The target is a predicted amidohydrolase from Gammaproteobacteria, possibly a single domain of the full protein. The site is mostly a surface of β-strands, bordered by loops and parts of helices, and the binder is a nanobody.

Target sequence: MESGKIRFALAQHKAIKGNIKENLNRHKQFCSKAAQLGADIITFPELSLTGYEPSLLNDLAIDMSSTHVHELSQFAVSNSIVVIAGCPIKSGQSKPYIGAIICHPSGEVDFYSKQYLHQGESEFCVAGSVNYFFNVNKIKIALAVCADFTEPRHQSDAFTEKAVVYLVSALISKEGFSQDSALLSRIAIKIRTPVLLSNFLGKTGDWDTAGKCSVWDKEGNAVVQGSPSEEGLTLCTIENDIIYDINFQPID

Starting nanobody: DVQLVESGGGLVQPGGSLRLSCAASGFTSSNNIMGWFRQAPGKEREFIGAIKRLYRTLYYAISERGRFTISRDNSKNTLYLQMNSLRPEDTAVYYCAASERIVAPATRPEEYEYWGQGTLVTVSS

The predicted pose of the binder on its target:
């Protein structure tokens, strides 16, 4: 039976409040480093381009015509890497989505919108209504944005679609990390699929974030975890349900 | 010219199944997307799901998950919609849609360049 091989880079960065330009410059540095380390895909935390700033979502929301989307696409094309970054996305309604921008090395760009909102977020944004799956190197990936992973239905939809990786972009606080990591471990067991986490580092919004971008295998074991204090990339290669070439690489 | 021809609609009892097909011809780019929409009487077209040829990117409306499966046969350039556990509220004209340009968001009918004529599905006892 054929299966693909894919190397992930899971980014943890300190976002600058509302400053898409400066955050994009940092994303460029991370993407270049991930490509140098042989990654096929780099994933950034929830709302990585803006930080977690609910009151700014509407003002910062973008669409496909944004120069920021074009710039992210250029990072993907020039580095031959898939790039997933977070940003609010215009919905055509009074409130935006909390979005993910998926940029492929071909120049293809997709948007995903967070389907399940954390308590209080509905004041500032609307929920997406569409499951999203894509393939890199013949590996089917389910994408979850933060509270998406806490919803059993989101988890079970990934299982039903036979996703090979459950890829999470989140904001997880230091205080919440123990509980959320236990849940992510249980999800990996439940859906029989590796779970990969990209999380913020430092303070964003009112949260003190944990870093510790992590990988759980399908038995729920944490096989690699990034620094609690350094910006950088947690790296792993997945091939035939085997996870290897694991480490954490700081980025100054 | 891209042409889309739907088939497989008809009358079915509640709880039944149908498989819809959409045969596509005339694509000039491997960078294309095909999707299913439906329109019930008096309502706007509703997104069901879509597949891009590149990366086999798959979008599903969450309202239909577990009952509907979308698949694509690359050798026949045909999109399928397998509908199970059908209900009277699934009664609608089902449309195939396609585009050869970037489609984002994939859920909006105005993002799709090409449309089939539709196939009627009636779920009634």
């Amino acid at each position: 039976m054929e299966s693909g091989k894919i190397r992930f880079a899971l980014a943890q960065h300190k976002a600058i409040k509302g400053n898409i330009k400066e955050n994009l410059n940092r994303h460029k540095q991370f993407c270049s480093k991930a490509a140098q380390l042989g990654a096929d895909i780099i994933t950034f935390p929830e709302l990585s381009l803006t930080g977690y700033e609910p009151s700014l979502l509407n003002d910062l929301a973008i669409d496909m015509s944004s120069t920021h989307v074009h710039e992210l696409s250029q990072f993907a094309v020039s580095n031959s890497i898939v790039v997933i970054a977070g940003c609010p996305i215009k919905s055509g309604q009074s409130k935006p989505y909390i979005g993910a921008i998926i940029c492929h090395p071909s120049g293809e760009v997709d948007f995903y919108s967070k389907q399940y909102l954390h308590q209080g977020e509905s004041e500032f944004c609307v929920a997406g209504s569409v499951n999203y799956f894509f393939n890199v190197n013949k590996i089917k990936i389910a994408l979850a944005v933060c509270a998406d992973f806490t919803e059993p239905r989101h988890q079970s939809d990934a299982f039903t679609e036979k996703a090979v990786v459950y890829l999470v972009s989140a904001l997880i606080s230091k205080e919440g990390f123990s509980q959320d990591s236990a849940l992510l471990s249980r999800i990996a067991i439940k859906i029989r699929t590796p779970v990969l986490l990209s999380n913020f580092l430092g303070k964003t919004g009112d949260w003190d974030t944990a870093g510790k971008c992590s990988v759980w295998d399908k038995e729920g074991n944490a096989v690699v975890q990034g620094s609690p204090s350094e910006e950088g990339l947690t790296l792993c290669t997945i091939e035939n349900d085997i996870i290897y070439d694991i480490n954490f690489q700081p980025i100054d | 010219d891209v042409q889309l021809v739907e088939s497989g609609g008809g009358l079915v009892q509640p709880g039944g199944s149908l498989r819809l097909s959409c045969a596509a011809s005339g694509f000039t780019s491997s960078n294309n997307i095909m999707g299913w929409f439906r329109q019930a009487p008096g309502k706007e077209r509703e997104f069901i799901g879509a597949i891009k040829r590149l990366y086999r990117t798959l979008y599903y409306a969450i309202s239909e998950r577990g009952r509907f499966t979308i698949s694509r046969d690359n050798s026949k350039n045909t999109l399928y919609l397998q509908m199970n556990s059908l209900r009277p509220e699934d009664t609608a004209v089902y449309y195939c849609a396609a585009s050869e340009r970037i489609v984002a968001p994939a859920t909006r009918p105005e993002e799709y360049e090409y449309w089939g004529q539709g196939t009627l599905v009636t779920v009634s006892s």

Every structure here is computed, and each outcome is judged from the modelled interface rather than measured. Residues are numbered sequentially along each chain, without an antibody numbering scheme. Changes are always in the binder, and each trial is compared with the parent sequence, the best design up to that point.

Trial 1 puts serine in place of Arg56 in CDR2 and lysine in place of Arg108 in CDR3. Arg56 only grazes target Phe133 and Asn135, and Arg108 has no lasting partner. Predicted call: better. The new residues engage the target no more than the old ones, and contacts elsewhere show both gains and losses, so the reason is unclear. Both changes carry forward.

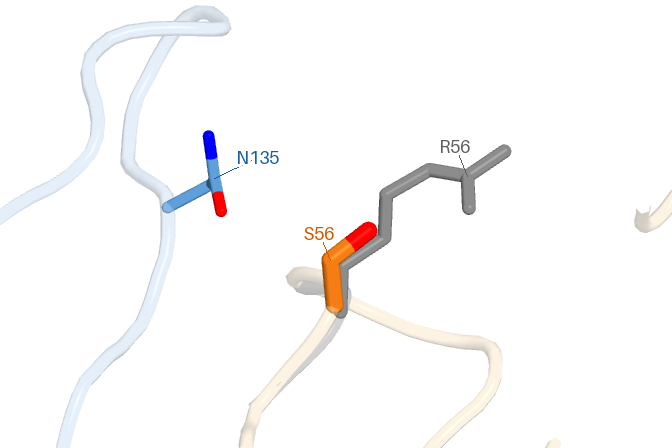
Serine in place of Arg56 near target Asn135, with the old side chain gray, the new one orange and the target blue. In every panel, a dashed line is a polar contact in that particular model; a bond that most other predictions lack is treated as absent in the text.

Trial 2 tests arginine in place of Ile102 and phenylalanine in place of Pro105, both in CDR3. Ile102 brushes target Glu108, and Pro105 rests on target Phe111. Modelled on the target, the pair is a probable large improvement. Arg102 lies against target Met64 and Val109 and hydrogen-bonds to the Gly107 backbone, while Phe105 meets target Ile89, Tyr97 and Phe111. The larger side chains plausibly bury more hydrophobic surface, though their contributions cannot be separated. Both join the parent sequence.

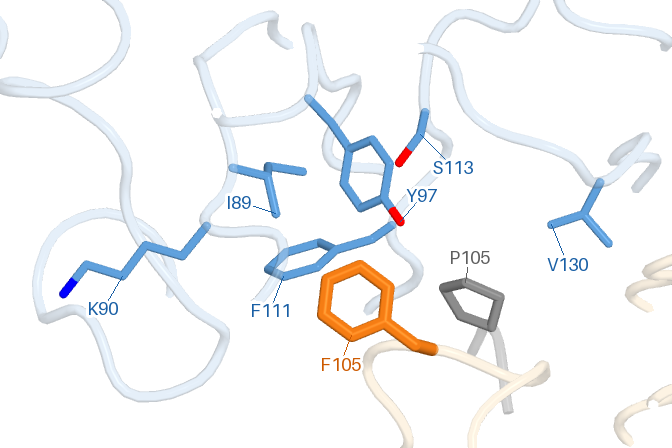
Phenylalanine in place of Pro105, with target Ile89, Tyr97 and Phe111.

Trial 3 has alanine in place of Val103, a CDR3 residue that only skims target Met64. Relative to the parent sequence, this is predicted to be strongly detrimental to binding. Alanine skims the same residue, so contacts do not explain the drop. The branched valine may help shape the loop, and it stays.

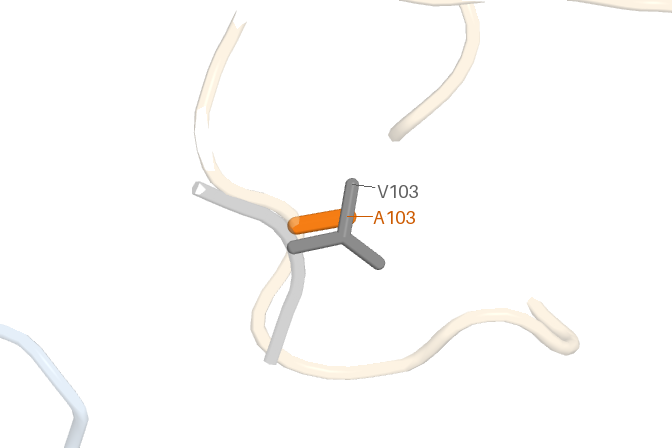
Alanine in place of Val103, with no target residue near enough to draw.

Trial 4 combines arginine in place of Lys52 with tyrosine in place of Thr57, both in CDR2. Lys52 forms salt bridges with target Glu108 and Asp110, and Thr57 sits against target Tyr132. Predicted call: far worse. The complex cannot be modelled reliably, leaving no new contacts to read. Crowding by the larger side chains is one possibility, and neither is kept.

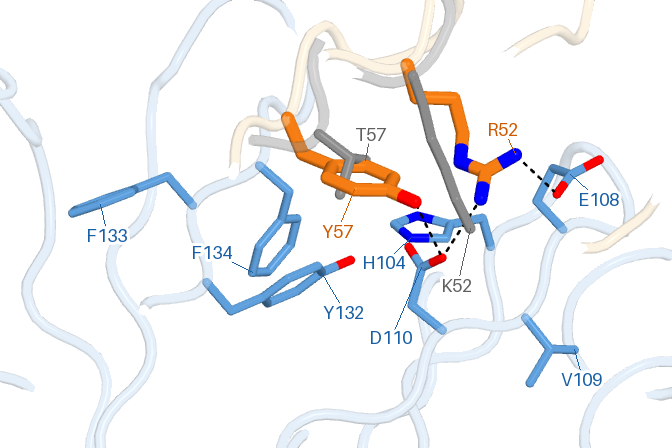
Arginine in place of Lys52 and tyrosine in place of Thr57, with target Glu108, Asp110 and Tyr132.

Trial 5 puts histidine in place of Tyr55 in CDR2. The tyrosine leans on target His104 and Ser106, hydrogen-bonds to Ser106, and bonds through its backbone to target Asn135. Modelled on the target, the change is a probable wash. Histidine keeps those hydrogen bonds and lies against target His104 and Glu108, which suggests that another polar ring can do the same job. The parent sequence retains tyrosine.

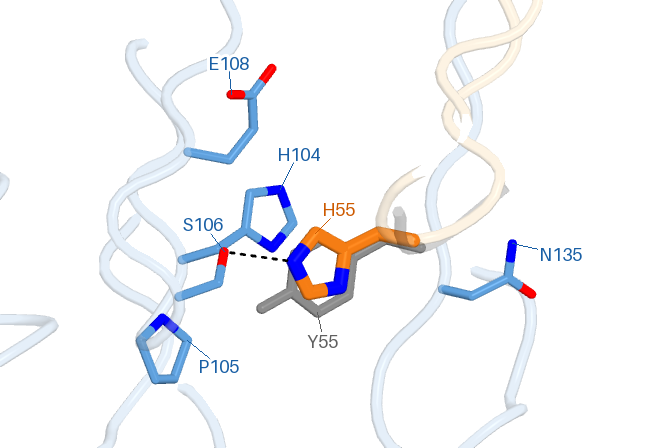
Histidine in place of Tyr55, with target His104, Ser106, Glu108 and Asn135.

Trial 6 pairs arginine in place of Lys52 with phenylalanine in place of Tyr55. The lysine bridges target Glu108 and Asp110, while the tyrosine engages target His104, Ser106 and Asn135. The pair is expected to be highly detrimental to binding. No dependable binding orientation emerges, so the cost of the bulkier cation cannot be separated from that of the missing hydroxyl. Both are dropped.

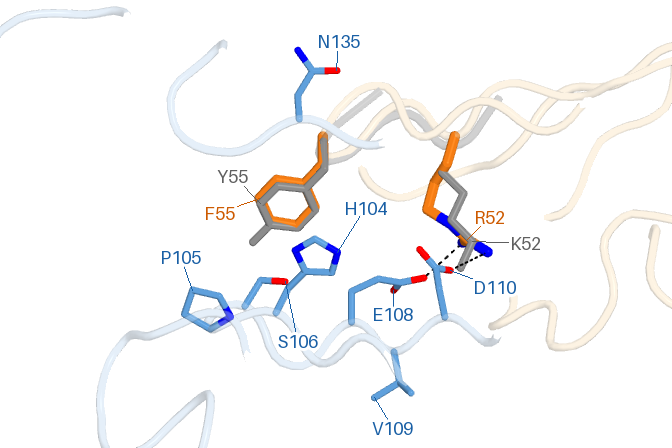
Arginine in place of Lys52 and phenylalanine in place of Tyr55, with target His104, Ser106, Glu108 and Asp110.

Trial 7 tests tyrosine in place of Leu58 in CDR2. Leucine pairs backbone to backbone with target Phe133 and nestles against that residue and target Glu161. Predicted call: far worse. Tyrosine keeps the Phe133 contacts and hydrogen-bonds to target Lys140 and Glu161, but its packing moves from Glu161 to Lys140. The added bonds may not compensate for losing leucine's nonpolar fit. Leucine stays.

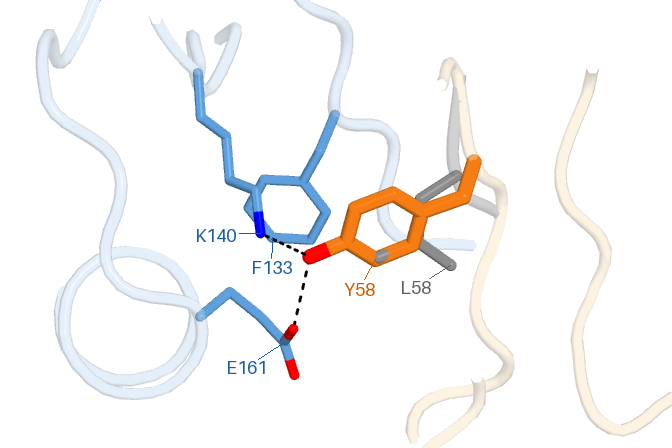
Tyrosine in place of Leu58, with target Phe133, Lys140 and Glu161.

Trial 8 has histidine in place of Tyr59, a CDR2 residue lying against target Tyr132. Modelled on the target, this is a probable large impairment. Histidine still meets Tyr132, so the contacts give no clear reason. Its smaller, more polar ring may cover that surface less well, and it is not kept.

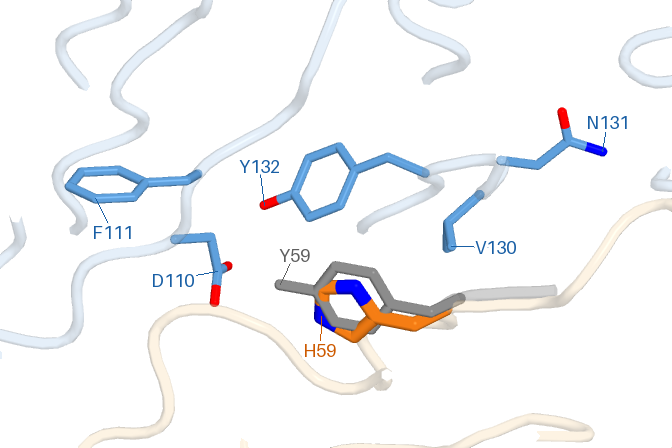
Histidine in place of Tyr59, with target Asp110, Val130 and Tyr132.

Trial 9 puts glutamate in place of Thr107, which rests on target Val130 from CDR3. Relative to the parent sequence, this is predicted to benefit binding. Glutamate keeps that contact, and the gains appear in CDR2: Lys52 settles against target Glu108, Tyr55 bonds to the backbone of target Ser106, and the Ser56 backbone bonds to target Asn135. The effect may be indirect, through a small shift in how the nanobody sits. Glu107 carries forward.

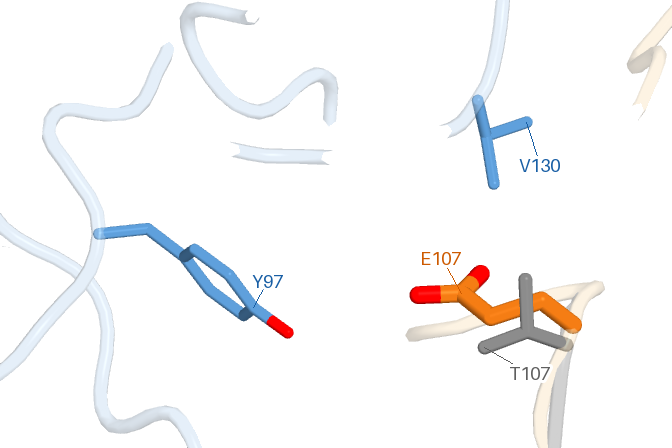
Glutamate in place of Thr107, with target Tyr97 and Val130.

Trial 10 tests arginine in place of Lys52 alone. Lysine now lies along target Glu108, forms both salt bridges and hydrogen-bonds to the backbone of target Val109. Predicted call: worse. Arginine preserves the salt bridges but loses the backbone bond, suggesting that lysine's compact charged tip fits better. Lysine stays. Arginine may thus account for part of the larger losses in trials 4 and 6.

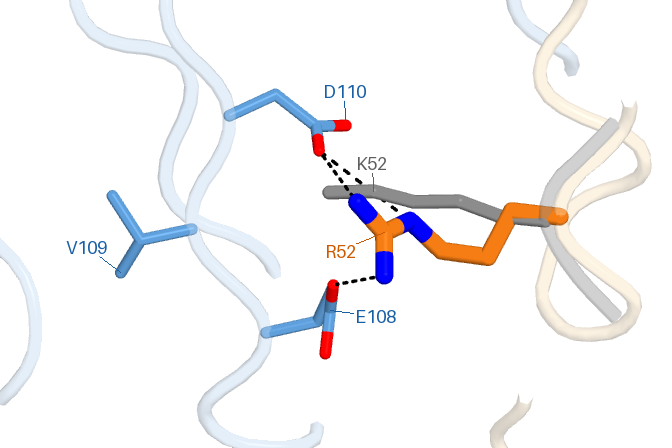
Arginine in place of Lys52, with target Glu108, Val109 and Asp110.

Trial 11 has glutamine in place of Lys108, which hydrogen-bonds to the backbone of target Ser91 in the current parent sequence. Modelled on the target, it is a probable wash. Glutamine finds no stable partner, so that bond appears to be worth little. The parent sequence is unchanged.

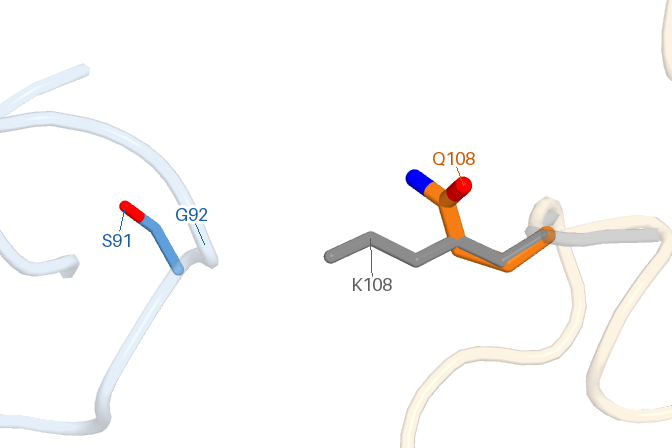
Glutamine in place of Lys108, with target Ser91 and Gly92.

Trial 12 puts tryptophan in place of Val103, which lightly touches target Met64 and Val109. The change is expected to be detrimental to binding. The large ring only grazes target Met64 and Glu108, while binder Lys52 and Tyr55 lose hydrogen bonds to the target backbone. With both smaller and larger replacements disfavored, valine may be helping to position the loops, and it remains.

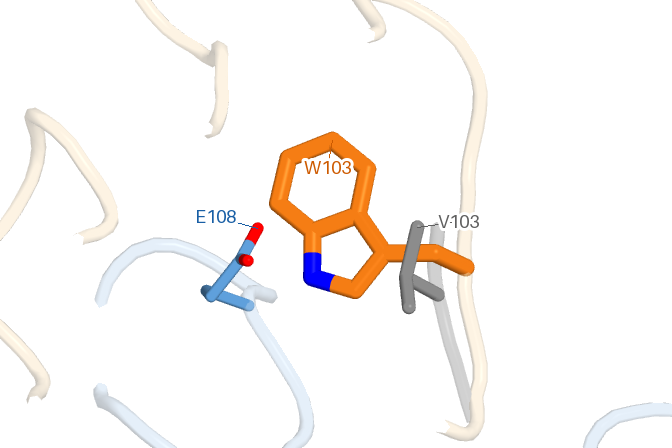
Tryptophan in place of Val103, with target Glu108.

Trial 13 combines valine in place of Leu54 with alanine in place of Tyr59. Leu54, in CDR2, brushes target Ser106 and Glu108, and Tyr59 now covers target Val130 and Tyr132. Predicted call: far worse. Val54 stays marginal, Ala59 scarcely reaches target Val130 and Asn131, and binder Lys52 and Ser56 lose hydrogen bonds. Lost aromatic packing would agree with trial 8, although valine may contribute. Neither is kept.

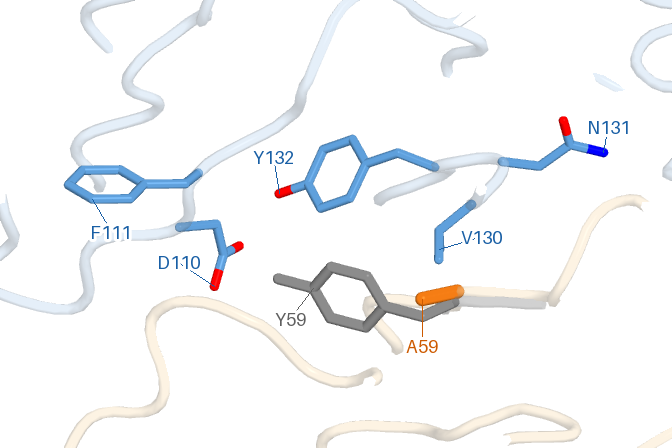
Alanine in place of Tyr59, with target Val130, Asn131 and Tyr132.

Trial 14 tests valine in place of Thr57 and phenylalanine in place of Lys108. Thr57 contacts target Tyr132, and Lys108 bonds to target Ser91. Modelled on the target, the pair is a probable impairment. Val57 presses on target Asp110 as well as Tyr132, Phe108 just reaches target Tyr97, and some CDR2 backbone bonds to target Asn135 disappear. A nonpolar group beside the aspartate could be costly, but neither change is isolated. Both are dropped.

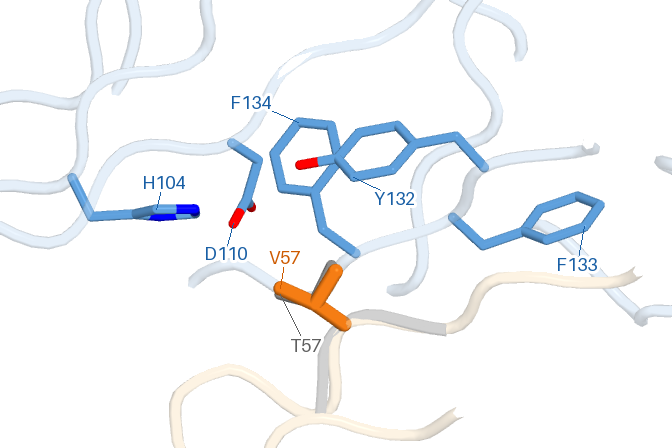
Valine in place of Thr57, with target Asp110, Tyr132 and Phe134.

Trial 15 pairs asparagine in place of Leu58 with tyrosine in place of Phe105. Leu58 touches target Phe133 and Glu161, and Phe105 sits among target Ile89, Tyr97 and Phe111. Relative to the parent sequence, the pair is predicted to weaken binding. Asn58 loses the Glu161 contact, and Tyr105 trades Ile89 for a hydrogen bond to the backbone of target Lys90. Added polarity may cost useful packing at either position, and neither change carries forward.

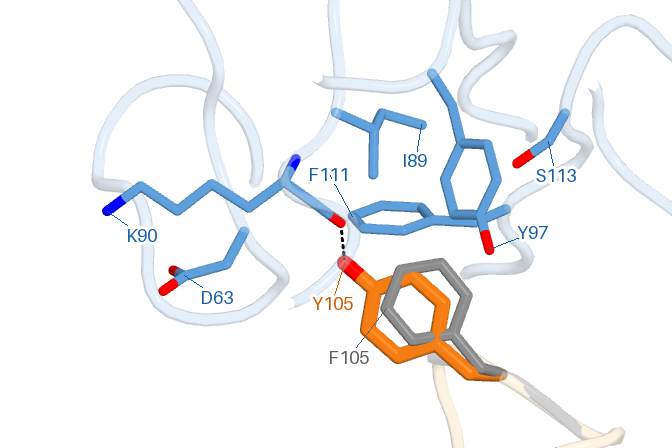
Tyrosine in place of Phe105, with target Ile89, Lys90, Tyr97 and Phe111.

Trial 16 puts histidine in place of Leu58, again starting from its contacts with target Phe133 and Glu161. Predicted call: worse. Histidine holds on to Phe133 but, like tyrosine and asparagine, no longer lies snugly against Glu161. This shared loss suggests that leucine's aliphatic shape suits the space between the two. Leucine stays.

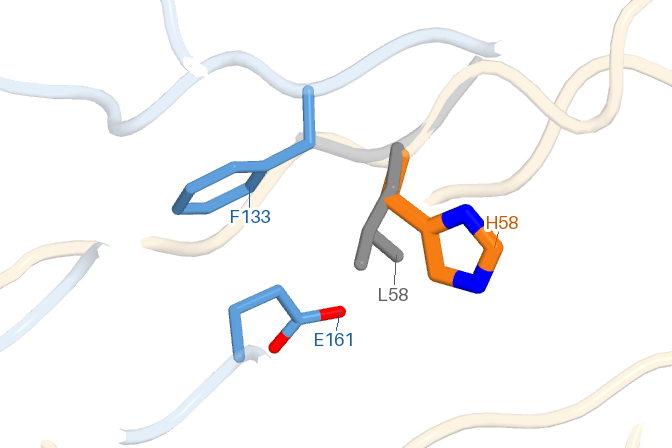
Histidine in place of Leu58, with target Phe133 and Glu161.

Trial 17 has phenylalanine in place of Leu54 and histidine in place of Arg102. Leu54 skims target Ser106 and Glu108, while Arg102 spans target Met64 and Val109 and bonds to the Gly107 backbone. Modelled on the target, the pair is a probable large impairment. Phe54 rests on Glu108. His102 keeps Met64, stops packing against Val109 and moves its hydrogen bond to that residue's backbone, where binder Lys52 loses its own. Histidine's shorter reach may be responsible, though phenylalanine could share the blame. Neither is kept.

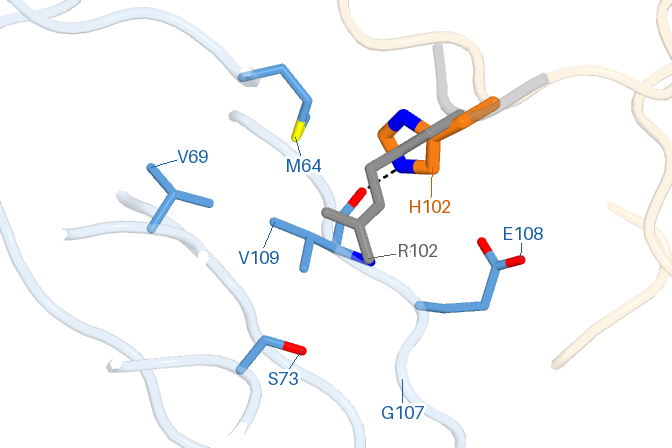
Histidine in place of Arg102, with target Met64, Gly107 and Val109.

The best design overall is the parent sequence set in trial 9, carrying Ser56, Arg102, Phe105, Glu107 and Lys108. Its interface is modelled with confidence, and it is predicted to bind far better than the start.

Final nanobody: DVQLVESGGGLVQPGGSLRLSCAASGFTSSNNIMGWFRQAPGKEREFIGAIKRLYSTLYYAISERGRFTISRDNSKNTLYLQMNSLRPEDTAVYYCAASERRVAFAEKPEEYEYWGQGTLVTVSS

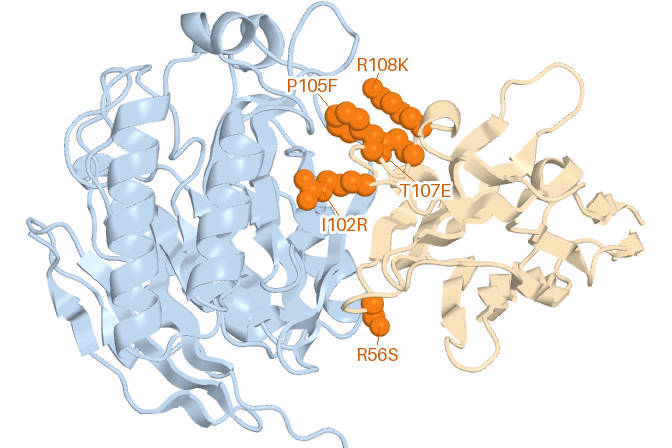
The whole final complex, with the target pale blue, the binder pale orange and side chains that differ from the start as orange spheres.

The predictions favor a binder that runs its backbone alongside the target's, with binder Tyr55, Leu58, Tyr60 and Ile62 bonding to target Asn135, Phe133, Asn131 and Ser129. Around that pairing they prefer lysine at 52 for target Glu108, Asp110 and the Val109 backbone, leucine at 58 against target Phe133 and Glu161, and tyrosine at 59 over target Val130 and Tyr132. Position 55 accepts either tyrosine or histidine. Threonine is the cautious choice at 57, where replacements are tested only in pairs.

In CDR3, the models favor arginine at 102 together with phenylalanine at 105, the first reaching across target Met64 and Val109 and the second covering target Ile89, Tyr97 and Phe111. Valine at 103 and glutamate at 107 seem to help indirectly, while 108 takes lysine or glutamine about equally. The predictions argue against arginine at 52, polar or aromatic replacements at 58, smaller side chains at 59, and much more or less bulk at 103. They also caution against giving up close packing for an extra hydrogen bond.